# Designing a minibinder against a YmgB/AriR family protein

How can a binder cover exposed hydrophobic side chains while also satisfying the charges around them? That is the problem posed by this largely helical site on a biofilm development regulator of the YmgB/AriR family, from Yersiniaceae.

Target sequence: MSIHYLTDDDAQQLGEMEKMLGRCMIDLIIRKRTINTANILSQIVKKMEETPDENQFLLYRNALEFVGTQAK

Starting binder, 89 residues: NKNSKKKRRKKRRIKAIIEVVGRMLKRLKERGDFNEEALEAFTVLYDQIRERFEKLEDEDEELEFYLEELLEEIEDFEEELEDAEEDDD

The binder meets the target through its first two helices and the loop between them. Each variant alters the running best, which is initially this starting design. All structures and outcomes are computed, so every effect on binding is a prediction rather than a measurement.

## R23Y

What happens when tyrosine replaces Arg23 in the binder's first helix? The variant ranks worse. Arginine forms a salt bridge with target Glu65, despite lying near the target's positive Arg61. Tyrosine touches Glu65 and Thr69 but cannot pair charges, and binder Met24 loses much of its packing. Either loss could contribute.

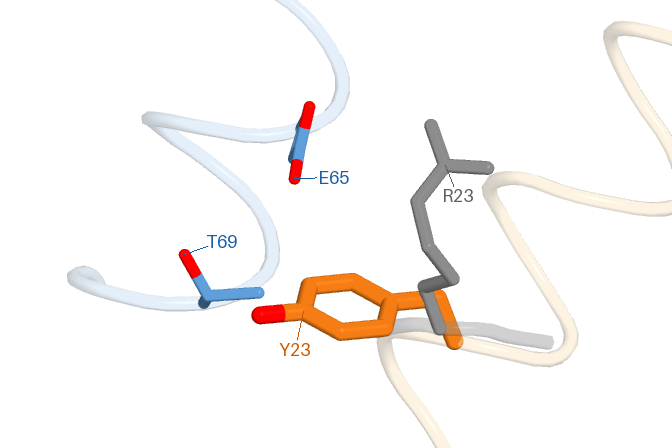
R23Y beside target Glu65 and Thr69, with the old side chain gray, the new one orange and target residues blue. Only one of the repeated predictions is pictured each time, with dashes for its possible hydrogen bonds; the description keeps to bonds found in a majority of the models.

## I17W and E37V

How does tryptophan in the first helix fare alongside valine in the second? Together they rank worse. Binder Ile17 rests against target Val45 and Met48, whereas tryptophan trades Met48 for Glu49. Valine gives up binder Glu37's hydrogen bonds to target Thr37 and touches Lys72 instead. The two effects cannot be separated.

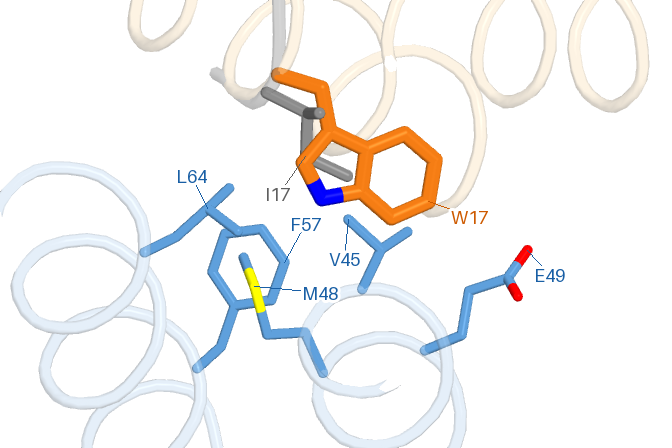
I17W with target Val45, Met48, Glu49, Phe57 and Leu64.

## R13E, V20L and N35F

What follows from two changes in the first helix and one in the loop? The result ranks far worse, with no reliable binding arrangement predicted. Originally, binder Arg13 pairs with target Glu54, Val20 lies against target Arg61, Leu64 and Glu65, and Asn35 grazes target Lys72. Charge reversal beside Glu54 is a plausible culprit, but added bulk could also matter.

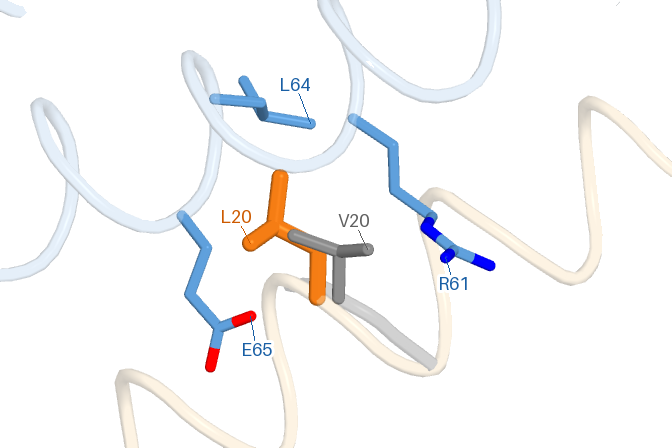
V20L, with the variant laid onto the earlier design's pose, near target Arg61, Leu64 and Glu65.

## R31Y

Can tyrosine stand in for binder Arg31? This variant ranks far worse. Arginine hydrogen-bonds to the backbone of target Thr69, near the end of a helix, while the variant has no dependable placement. A rigid ring may be unable to reproduce that flexible donor's reach.

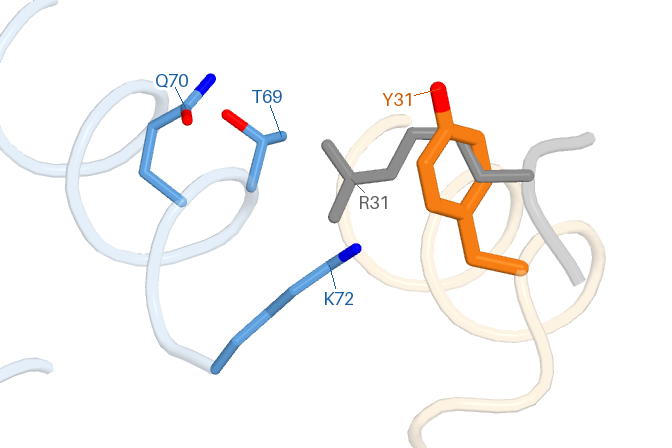
R31Y with target Thr69, Gln70 and Lys72.

## E37D

Does the length of the acid at binder position 37 matter? The ranking is about the same. Glutamate hydrogen-bonds to target Thr37 and its backbone, while the shorter aspartate keeps no consistent contact. Those bonds appear dispensable.

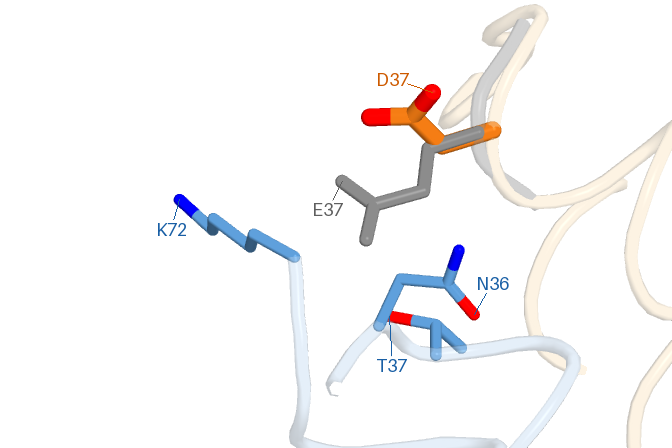
E37D with target Asn36, Thr37 and Lys72.

## L45D

What does aspartate do in place of Leu45, in the binder's second helix? It ranks far worse. Leucine covers target Leu41 and Val45, and the variant yields no trustworthy complex. Burying a charge against these hydrophobic residues is probably costly.

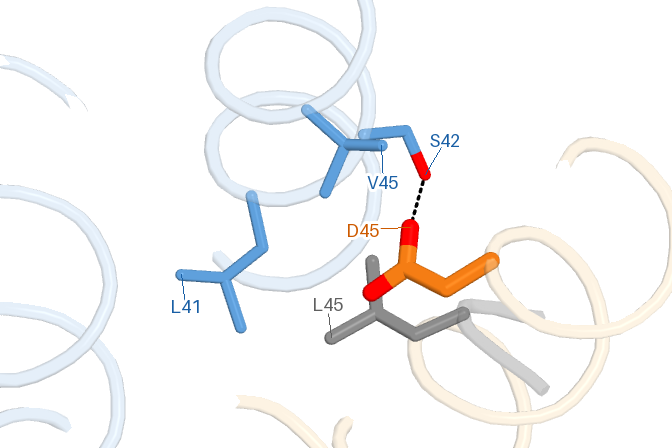
L45D with target Leu41, Ser42 and Val45.

## M24H, R27W and A41Y

How does the interface respond to three aromatic rings? The combination ranks far worse, and its placement is uncertain. Binder Met24 originally lies along target Leu64, Glu65, Gly68 and Thr69, Arg27 pairs with target Glu65, and Ala41 sits against target Thr37 and Ala38. Crowding or the lost charge could be responsible, but no change is isolated.

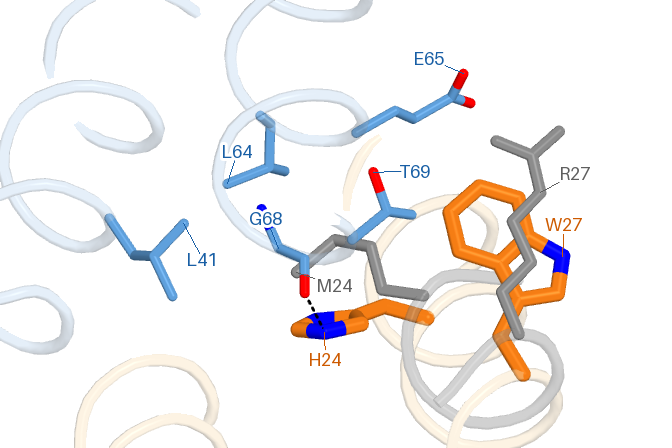
M24H and R27W with target Leu41, Leu64, Glu65, Gly68 and Thr69.

## R13Y

What if binder Arg13 becomes tyrosine? The design ranks worse. Besides pairing with target Glu54, arginine hydrogen-bonds to the backbone of Met48 and Thr51 and leans on Phe57. Tyrosine instead touches target Val45, Met48 and Glu49, packing that apparently cannot replace the polar network.

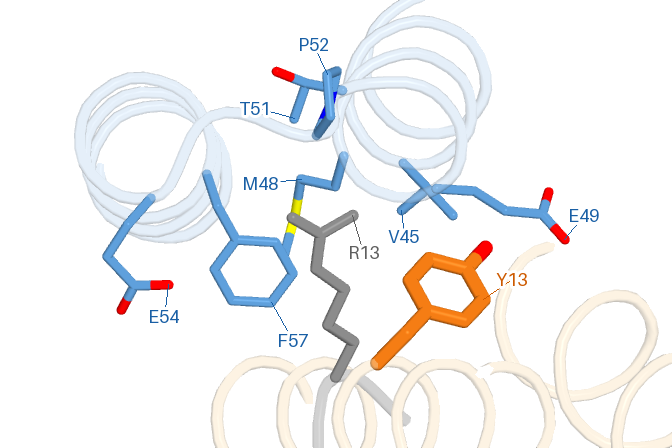
R13Y with target Val45, Met48, Glu49, Thr51, Glu54 and Phe57.

## R9L

And leucine at binder Arg9, a turn earlier? The ranking hardly moves. Arginine only brushes target Pro52, and leucine only brushes Glu54, consistent with a peripheral position.

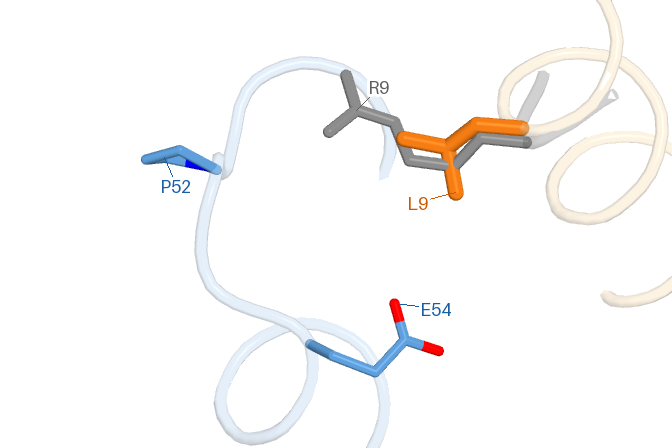
R9L with target Pro52 and Glu54.

## D33P

How does proline suit the binder's loop? It ranks worse. Binder Asp33 forms a salt bridge with target Lys72, while proline makes no lasting contact. Binder Arg31 also loses its bond to target Thr69, so proline's constrained backbone may disturb the neighborhood.

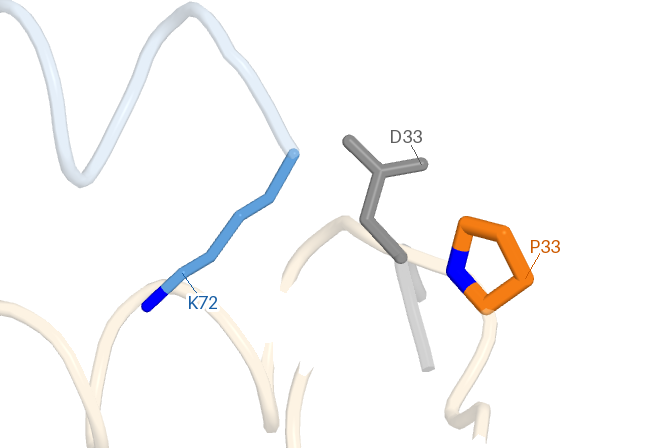
D33P with target Lys72.

## R27K

Does it matter which positive residue occupies binder position 27? Lysine ranks better, and R27K enters the running best. Like arginine, it forms a salt bridge with target Glu65 and touches Thr69. The unchanged contacts do not explain the gain.

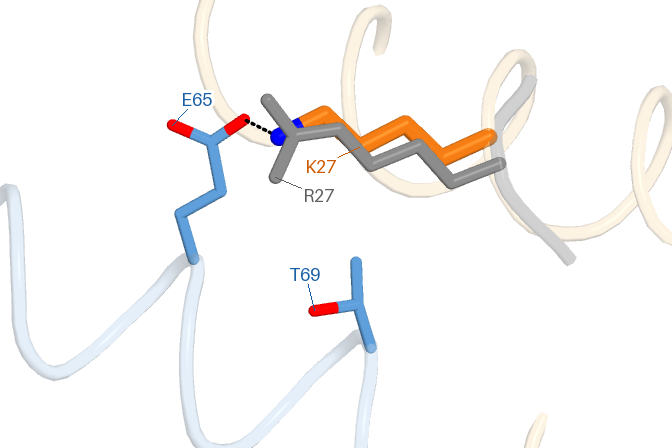
R27K with target Glu65 and Thr69.

## A41N

What comes of replacing binder Ala41 with the larger, polar asparagine? The variant ranks about level and is not kept. Contact shifts from target Thr37 and Ala38 to Thr37 and Leu41, suggesting room for a modestly larger side chain.

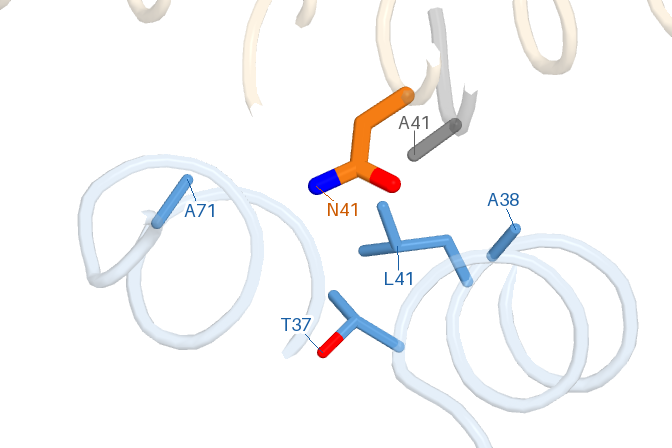
A41N with target Thr37, Ala38, Leu41 and Ala71.

## I17M

Can methionine do the job of binder Ile17? It ranks worse. Both touch target Val45 and Met48, though binder Gln48 loses its hydrogen bond to the backbone of target Ser42. Compact, branched isoleucine may fit more snugly, as the earlier tryptophan variant also hints.

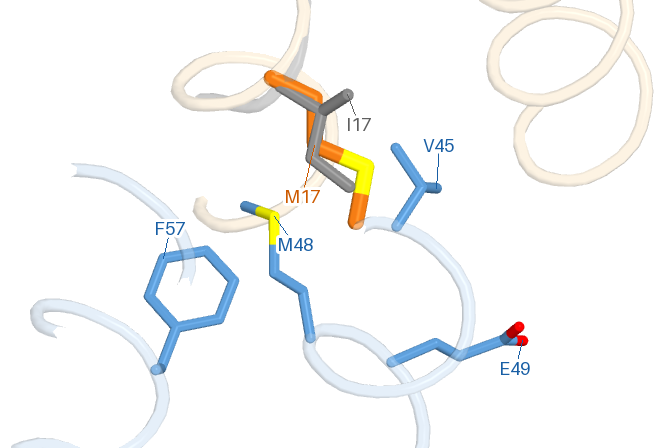
I17M with target Val45, Met48, Glu49 and Phe57.

## E37D

How does aspartate at binder position 37 fare with Lys27 in place? Again the ranking is essentially unchanged. Glutamate here hydrogen-bonds to target Thr37 and touches Lys72, while aspartate merely skims Lys72. Little seems to depend on the extra reach.

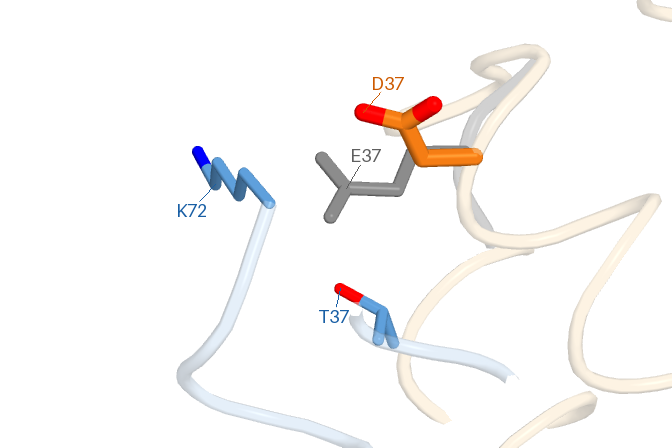
E37D with target Thr37 and Lys72.

## R13K

What about lysine for binder Arg13? It ranks about the same, and arginine stays. Lysine loses the salt bridge to target Glu54 but still touches Phe57 and hydrogen-bonds to the target backbone, now at Glu49 and Thr51. A positive group donating to the backbone may matter more than that particular bridge.

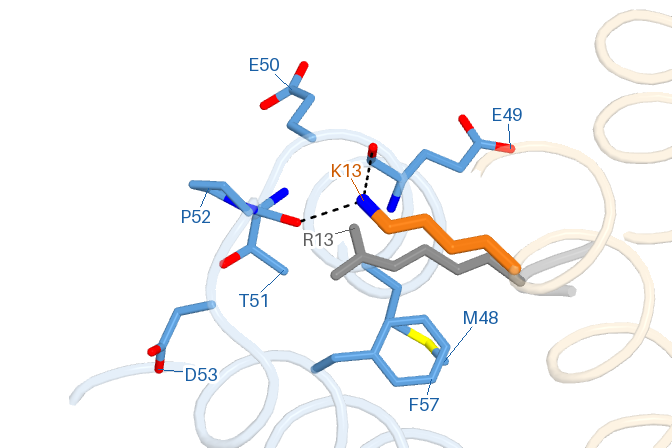
R13K with target Met48, Glu49, Thr51 and Phe57.

## L45T

Will a small, uncharged residue serve in place of binder Leu45? Threonine ranks far worse. Leucine presses against target Leu41, whereas threonine scarcely reaches Leu41 or Val45. Together with aspartate, this suggests a need for hydrophobic bulk, beyond simply avoiding charge.

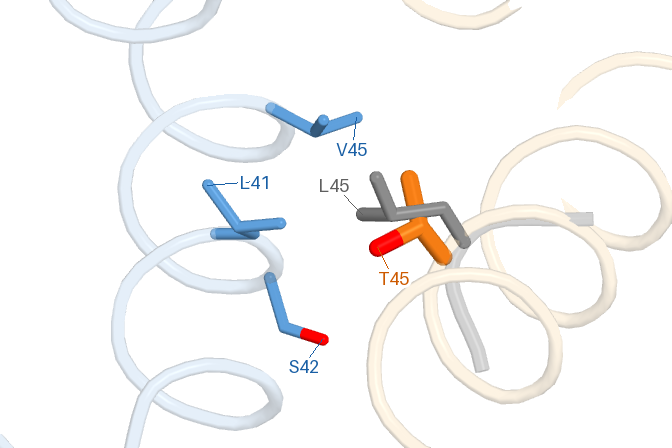
L45T with target Leu41, Ser42 and Val45.

## M24I, R52I and D83E

What results from one change in each binder helix? This variant ranks better, and all three join the running best. Ile24 keeps methionine's contacts with target Leu64, Glu65, Gly68 and Thr69. Ile52 touches target Glu49 without arginine's salt bridge, and neither acid at binder position 83 has a stable target contact. Binder Asp33 gains packing against target Lys72, but no single change can be credited.

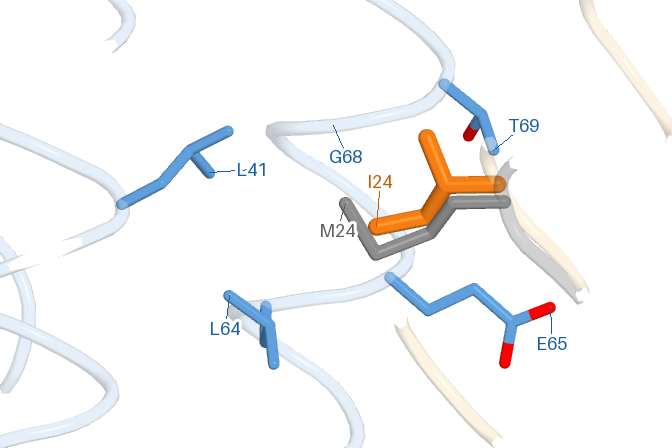
M24I with target Leu41, Leu64, Glu65, Gly68 and Thr69.

## R13M

Is a long, uncharged side chain enough at binder position 13? Methionine ranks far worse. It touches target Glu49 and Phe57 but loses arginine's backbone hydrogen bonds and salt bridge. Binder Arg9 picks up a bond to target Thr51's backbone, evidently without compensating. The tyrosine and lysine variants likewise point to a need for a positive donor here.

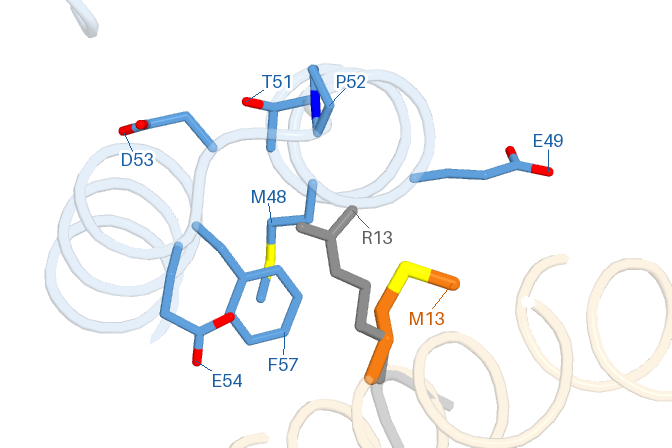
R13M with target Met48, Glu49, Thr51, Glu54 and Phe57.

## A41N and E54I

How does Asn41 fare when paired with isoleucine later in the binder's second helix? The pair ranks better and is carried forward. Where alanine touches target Thr37 and Ala38, asparagine hydrogen-bonds to Ala38's backbone and meets Leu41. Binder position 54 has no persistent target contact as either residue. Elsewhere, binder Leu28 gains contact with target Thr69, while Ile24 loses target Leu64. A41N alone was neutral in an earlier background, so the gain may involve E54I, the combination or the intervening changes.

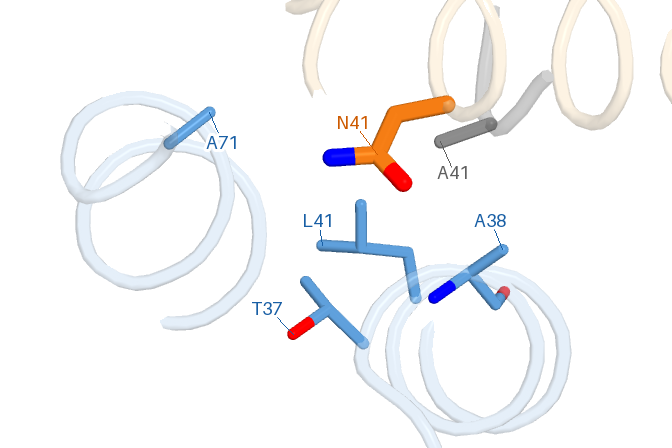
A41N with target Thr37, Ala38, Leu41 and Ala71.

## The resulting design

The overall best carries M24I, R27K, A41N, R52I, E54I and D83E. It ranks far better than the start, and its interface is predicted with confidence.

Final sequence: NKNSKKKRRKKRRIKAIIEVVGRILKKLKERGDFNEEALENFTVLYDQIREIFIKLEDEDEELEFYLEELLEEIEDFEEELEEAEEDDD

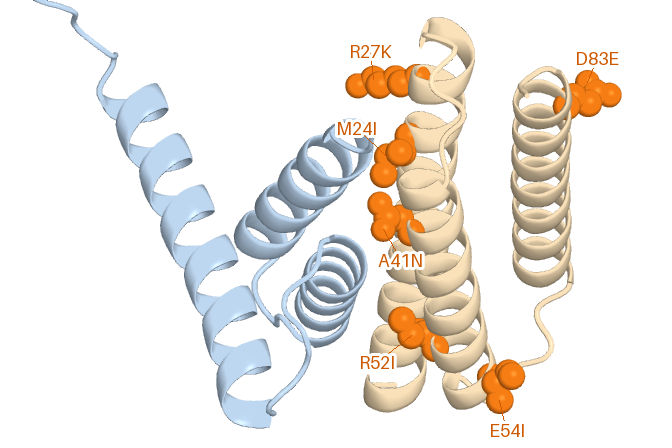
The whole final complex, with the target pale blue, the binder pale orange and side chains that differ from the start as orange spheres.

## What this target wants from a binder

The predictions favor hydrophobic packing flanked by positive side chains. Binder Leu45 covers target Leu41, and Ile17 meets target Val45 and Met48. Binder Val20 and Ile24 follow the target helix from Arg61 to Thr69, though neither position is tested alone.

Around that center, they favor arginine or lysine at binder position 13 to bond with the target backbone near Thr51. Target Glu65 is well served by binder Arg23 and Lys27, and the backbone of target Thr69 by binder Arg31. Binder positions 9, 37 and 41 look more forgiving.

The changes predicted to weaken binding, and so to avoid, are short polar residues at binder position 45, methionine at 17, proline at 33, and uncharged replacements for the arginines at 13, 23 and 31. Every variant that introduces an aromatic ring ranks worse, although several carry other changes too.